# Mutating a nanobody against an Ounavirinae phage protein

The target is a phage protein from Ounavirinae, or possibly one domain of it.

Target sequence: MKDLIEKHERPIYLLYKPRKTLYYVSSTGIMIKQNDDLWVTGASYISTADGKVYARPYEMFNKENWEVLDRKQALEMIKKGEITL

Starting nanobody, numbered sequentially along the chain: QVQLVESGGGPVEAGGSLRLSCAASGRVLNTTLLAWFRQAPGKEREFLSVLVEIFQEISIADSVKGRFTMSRDPAKITVYLQMNGLKPEDTAVYYCAALNIKNVDNADKPSAVDDWGQGTQVTVSS

All structures and binding outcomes here are model predictions, and experiments might show otherwise.

## Step 1: Position 102

With CDR3 lysine 102 mutated to leucine, the binder is predicted to match the baseline, our starting design. Either side chain rests against the target's helical Lys79, suggesting that this contact needs only an aliphatic stretch. Lysine stays.

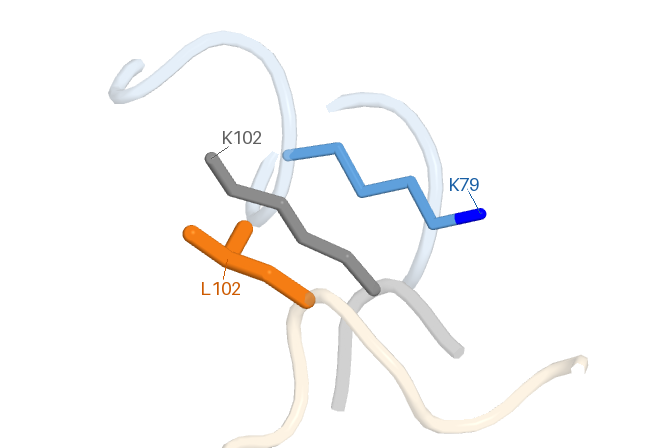
Lysine 102 to leucine beside target Lys79, with the old side chain gray, the new one orange and target residues blue. The close-ups each come from a single predicted structure, whose polar contacts are dashed; the text follows the consensus of the predictions, so the two can differ.

## Step 2: Positions 54 and 102

Mutating isoleucine 54 to leucine and lysine 102 to tryptophan is a large predicted setback. Ile54, in CDR2, normally meets the target's loop residue Thr48. The variant cannot be placed reliably, so either the altered branching or the bulky indole could be responsible.

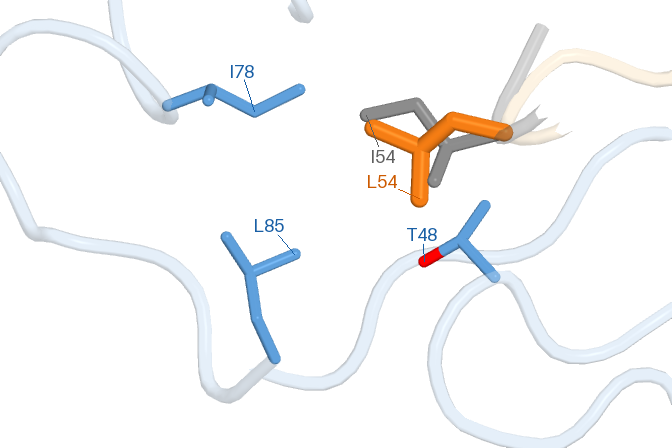
Isoleucine 54 to leucine, with target Thr48, Ile78 and Leu85.

## Step 3: Positions 57 and 105

For glutamate 57 to valine with aspartate 105 to asparagine, the computed verdict is an equivalent binder. In CDR2, Val57 still touches target Arg71 but forfeits glutamate's salt bridge. In CDR3, Asn105 hydrogen-bonds to the backbone of target Ile78, where aspartate only grazed Leu75.

The pose shifts, gaining CDR1 contacts while losing some from CDR2 and CDR3. These may cancel out, and neither mutation is kept.

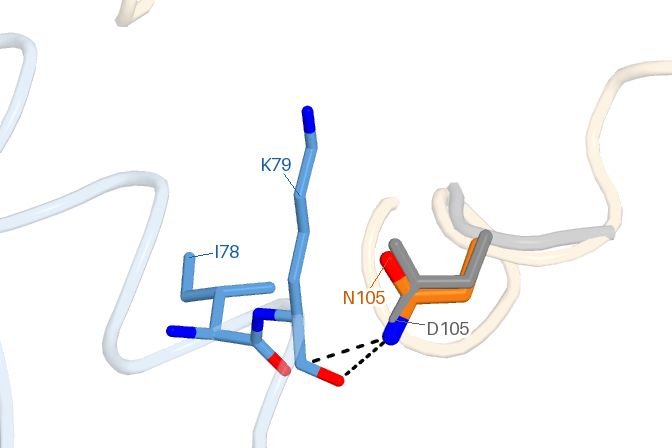
Aspartate 105 to asparagine near target Ile78 and Lys79, with the old binder laid onto the new pose.

## Step 4: Position 55

Against the baseline, phenylalanine 55 to valine is predicted to bind worse. This CDR2 ring lies against the target's strand residue Tyr13 and helical Arg71, Leu75 and Ile78. Valine is probably too short to span that surface, though its pose is uncertain.

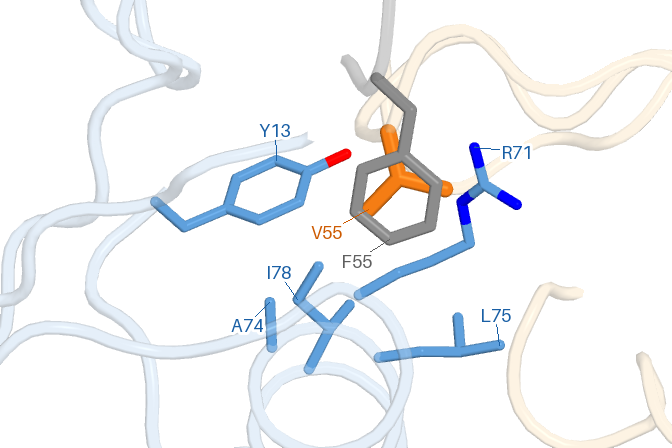
Phenylalanine 55 to valine, with target Tyr13, Arg71, Leu75 and Ile78.

## Step 5: Position 54

The modelled affinity of isoleucine 54 to arginine comes out behind the baseline. No dependable pose emerges, but a long, charged side chain plausibly fits poorly where a compact hydrophobe met target Thr48.

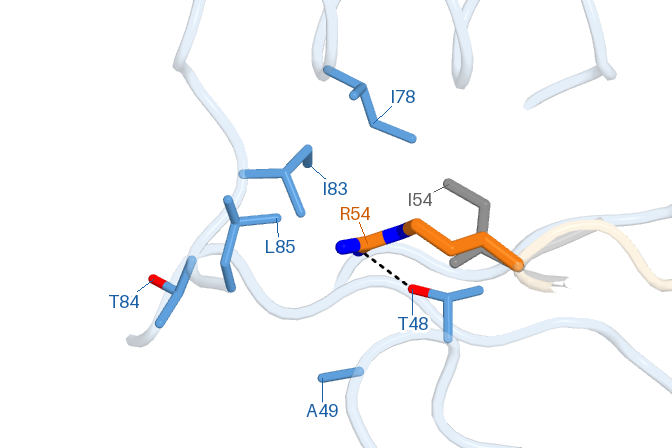
Isoleucine 54 to arginine, with target Thr48, Ile78 and Leu85.

## Step 6: Positions 54 and 57

Isoleucine 54 to leucine with glutamate 57 to leucine sends predicted affinity down. The pair reshapes the side chain facing target Thr48 and removes the charge that paired with Arg71. The binding mode is unresolved, and we cannot separate the effects.

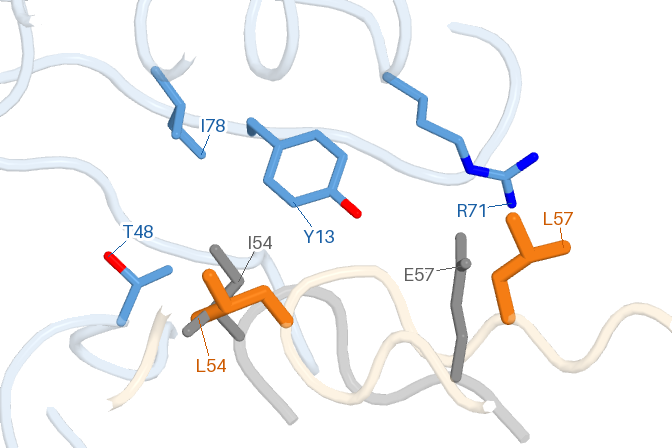
Isoleucine 54 and glutamate 57 each to leucine, with target Thr48 and Arg71.

## Step 7: Positions 30 and 54

With asparagine 30 mutated to leucine and isoleucine 54 to tyrosine, the binder underperforms the baseline in the prediction. Asn30, in CDR1, hydrogen-bonds to the backbone of target Ala49, which a leucine side chain cannot do. Tyrosine may also crowd target Thr48, though the placement is too doubtful to tell.

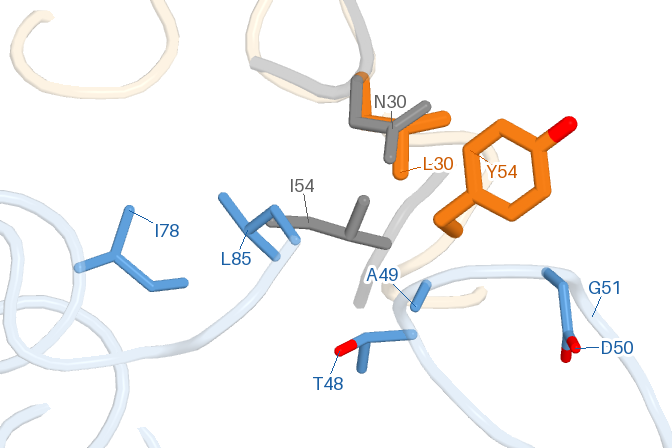
Asparagine 30 to leucine and isoleucine 54 to tyrosine, laid onto the earlier pose near target Thr48 and Ala49.

## Step 8: Positions 30 and 31

Introducing asparagine 30 to tyrosine and threonine 31 to lysine is a computed setback. The original small polar residues meet the target's Ala49 backbone and C-terminal Leu85. Larger ones may not fit against these loops, but there is no trustworthy pose to check.

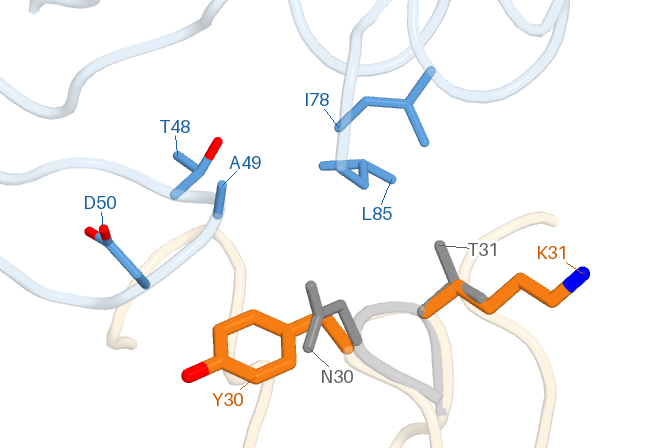
Asparagine 30 to tyrosine and threonine 31 to lysine, laid onto the earlier pose near target Ala49 and Leu85.

## Step 9: Positions 31 and 54

Threonine 31 to tyrosine with isoleucine 54 to phenylalanine gives what the model judges an impaired binder. Rings replace the compact side chains that touched target Leu85 and Thr48. Crowding is a reasonable guess, with the docking again uncertain.

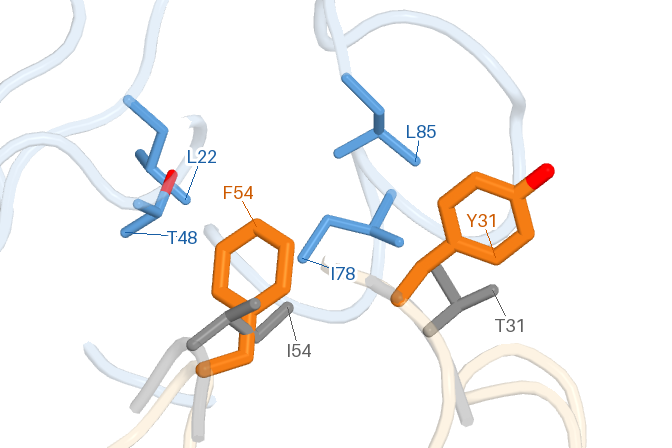
Threonine 31 to tyrosine and isoleucine 54 to phenylalanine, with target Thr48 and Leu85.

## Step 10: Positions 55 and 57

Relative to the baseline, phenylalanine 55 to tyrosine with glutamate 57 to arginine is expected to bind far worse. The geometry is unsettled, but both mutations could hurt: one brings a hydroxyl to a largely nonpolar patch, and the other puts a positive charge where glutamate paired with target Arg71.

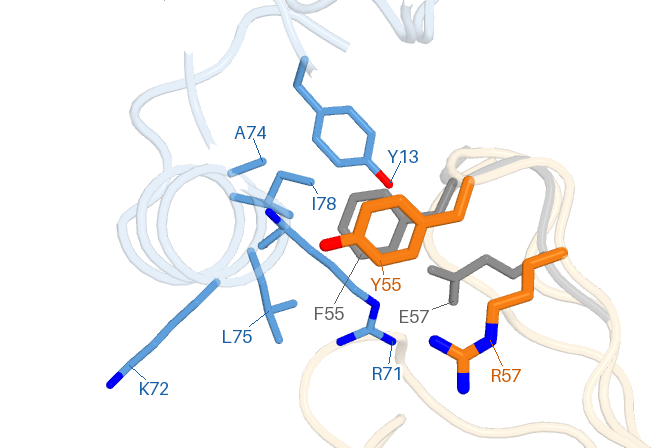
Phenylalanine 55 to tyrosine and glutamate 57 to arginine, laid onto the earlier pose near target Tyr13, Arg71 and Leu75.

## Step 11: Position 56

The predicted affinity of glutamine 56 to tyrosine comes out about even. This CDR2 residue keeps its contact with target Tyr24 and now reaches Ile46, also on a strand. There seems to be room for a ring, but the extra contact brings no clear gain, so glutamine stays.

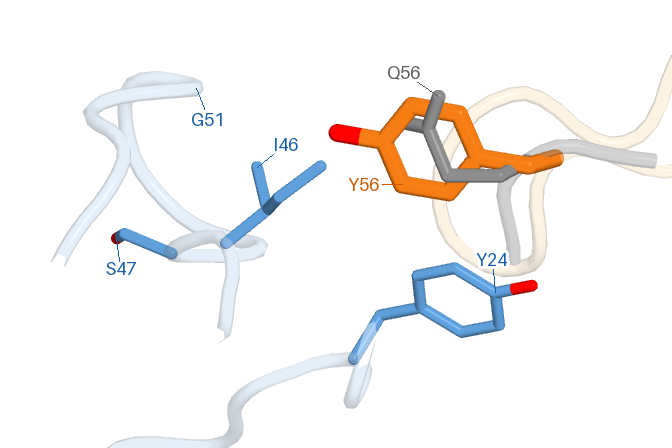
Glutamine 56 to tyrosine, with target Tyr24 and Ile46.

## Step 12: Positions 53 and 54

Glutamate 53 to lysine with isoleucine 54 to valine sends predicted affinity up. Val54 keeps the contact with target Thr48 and adds Ile78, while the binder's Gln56 loses target Tyr24. Valine preserves isoleucine's beta branch and may seat more easily.

Position 53, also in CDR2, has no lasting target contact with either side chain, but its charge reversal could still contribute. Both mutations enter the baseline.

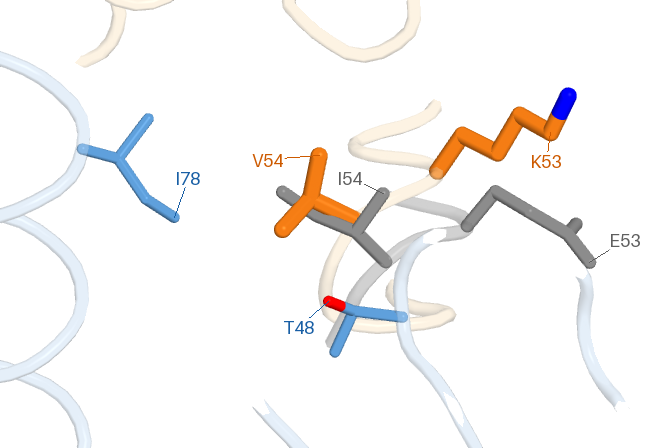
Isoleucine 54 to valine and glutamate 53 to lysine, with target Thr48 and Ile78.

## Step 13: Positions 57 and 101

With glutamate 57 mutated to valine and isoleucine 101 to leucine, the binder is predicted to fall far short of the new baseline. It gives up the salt bridge to target Arg71, reshapes a CDR3 contact with Leu75 and Ile78, and has no convincing pose. Val57 was tolerated in step 3, which casts suspicion on Leu101, although the accompanying mutations differ.

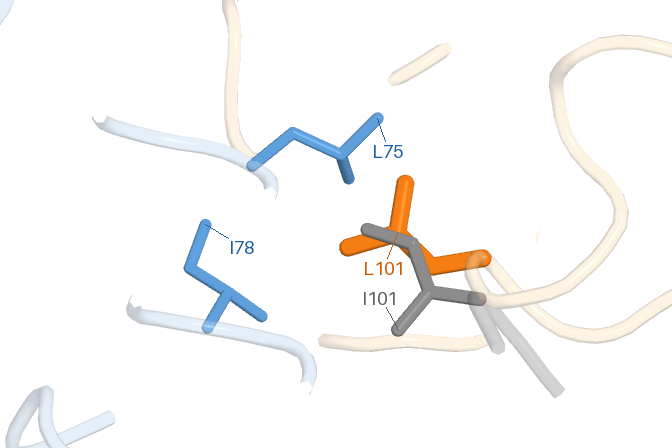
Isoleucine 101 to leucine, with target Leu75 and Ile78.

## Step 14: Position 31

Introduced on its own, threonine 31 to aspartate is a predicted improvement. Threonine by now only brushes target Ile78 and Leu85, and aspartate just skims Leu85, while the binder's Ile101 loses target Leu75. These contacts do not explain the gain. Asp31 is carried forward.

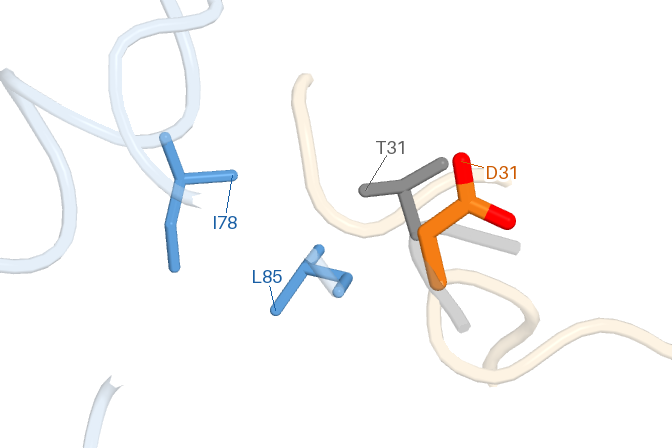
Threonine 31 to aspartate, with target Ile78 and Leu85.

## Step 15: Positions 54 and 55

For valine 54 to methionine with phenylalanine 55 to isoleucine, the modelled verdict is a weaker binder. Val54 now touches target Thr48 and Leu85, and methionine trades Thr48 for Ile78. Ile55 retains target Tyr13 and Leu75, with a backbone hydrogen bond to Tyr13, but loses Arg71, Ala74 and Ile78.

The binder's Asn30 also swaps target Leu85 for a hydrogen bond to the Thr48 backbone. Losing the ring's broad coverage would fit step 4, though methionine may share the blame.

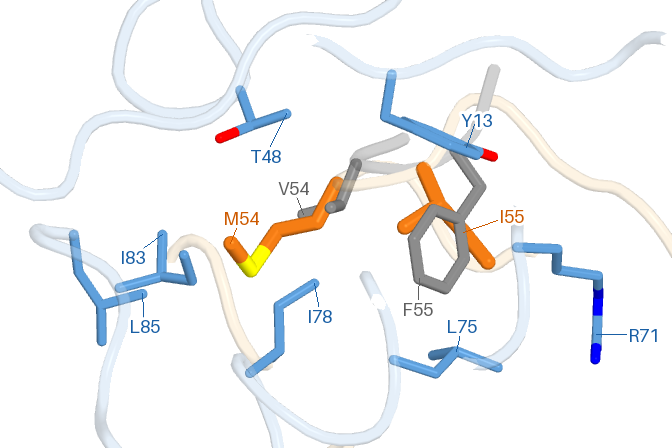
Phenylalanine 55 to isoleucine and valine 54 to methionine, with target Tyr13, Thr48, Arg71 and Ile78.

## Step 16: Positions 29 and 56

Compared with the baseline, leucine 29 to glycine with glutamine 56 to histidine is predicted to bind better. Gln56 is back against target Tyr24 in this baseline, and histidine adds Ile46, while the binder's Asp105 loses a salt bridge to target Lys79.

Tyrosine reached the same residues in step 11 without benefit, so that contact alone is an unlikely explanation. Position 29 makes no persistent target contact either way, but glycine could relax CDR1. Both mutations are kept.

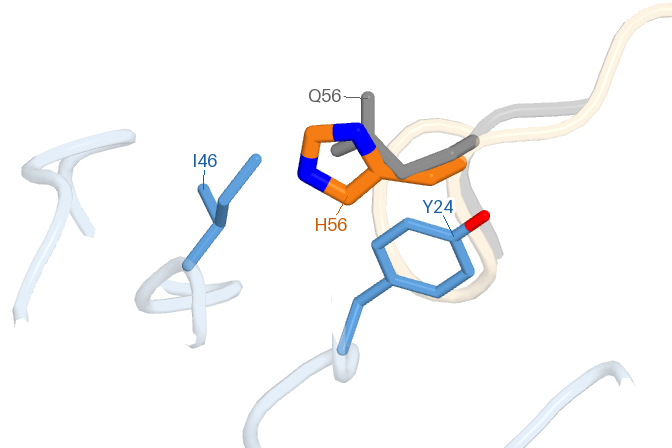
Glutamine 56 to histidine, with target Tyr24 and Ile46.

## Step 17: Position 105

The computed affinity of aspartate 105 to glycine comes out far behind. Aspartate only grazes target Arg71, Leu75 and Lys79, and glycine makes no stable contact, a small difference for so large a drop. Perhaps glycine loosens CDR3, or removes a useful charge near the helix's basic residues.

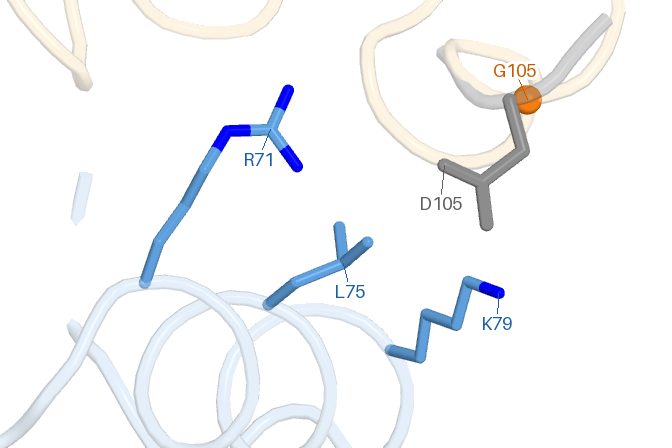
Aspartate 105 to glycine, with target Arg71, Leu75 and Lys79.

## Step 18: Position 57

Glutamate 57 to glutamine lowers predicted affinity. The salt bridge to target Arg71 becomes a hydrogen bond from a neutral amide. With side-chain size nearly unchanged, the charge appears to matter in this pose.

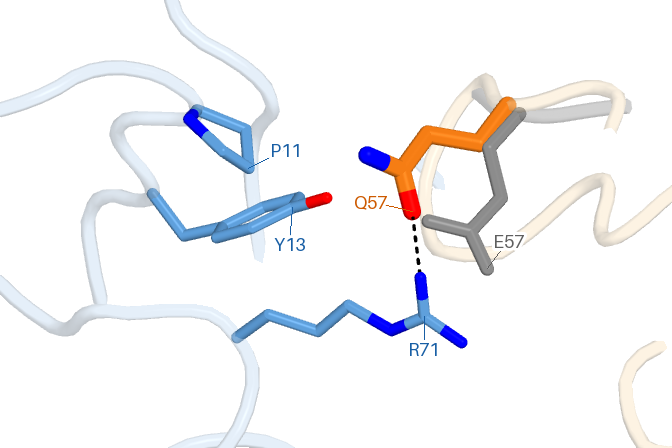
Glutamate 57 to glutamine, with target Tyr13 and Arg71.

## What this target wants

The best design comes from step 16 and carries Gly29, Asp31, Lys53, Val54 and His56. Its interface is confidently modelled, and it is predicted to bind far better than the start.

Final sequence: QVQLVESGGGPVEAGGSLRLSCAASGRVGNDTLLAWFRQAPGKEREFLSVLVKVFHEISIADSVKGRFTMSRDPAKITVYLQMNGLKPEDTAVYYCAALNIKNVDNADKPSAVDDWGQGTQVTVSS

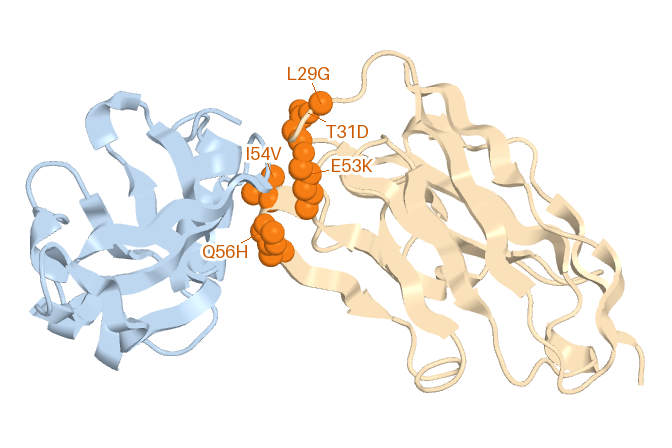
The final complex, with the target pale blue, the binder pale orange and the side chains that differ from the start as orange spheres.

The predictions favor an interface centered on CDR2. Phe55 spreads across target Tyr13, Arg71, Ala74, Leu75 and Ile78, with a backbone hydrogen bond to Tyr13. Beside it they favor a small beta-branched residue at 54 against target Thr48 and Leu85, and an acid at 57 for Arg71. Position 56 accepts a ring against target Tyr24 and Ile46.

CDR3 follows the target helix, with Ile101 on Ile78, Val104 on Leu75, and the aliphatic part of residue 102 on Lys79. In CDR1, the predictions favor small polar residues: Asn30 against target Ala49 and Leu85, and aspartate at 31. Gly29, Lys53 and His56 helped within pairs, so their individual worth is unknown.

The clearest things to avoid are arginine at 54, valine at 55, glycine at 105 and neutralizing Glu57, whose loss was tolerated only alongside Asn105 in a shifted pose. Bulky residues at 30, 31 and 54 and leucine at 101 also look unfavorable, though that evidence comes mostly from paired mutations.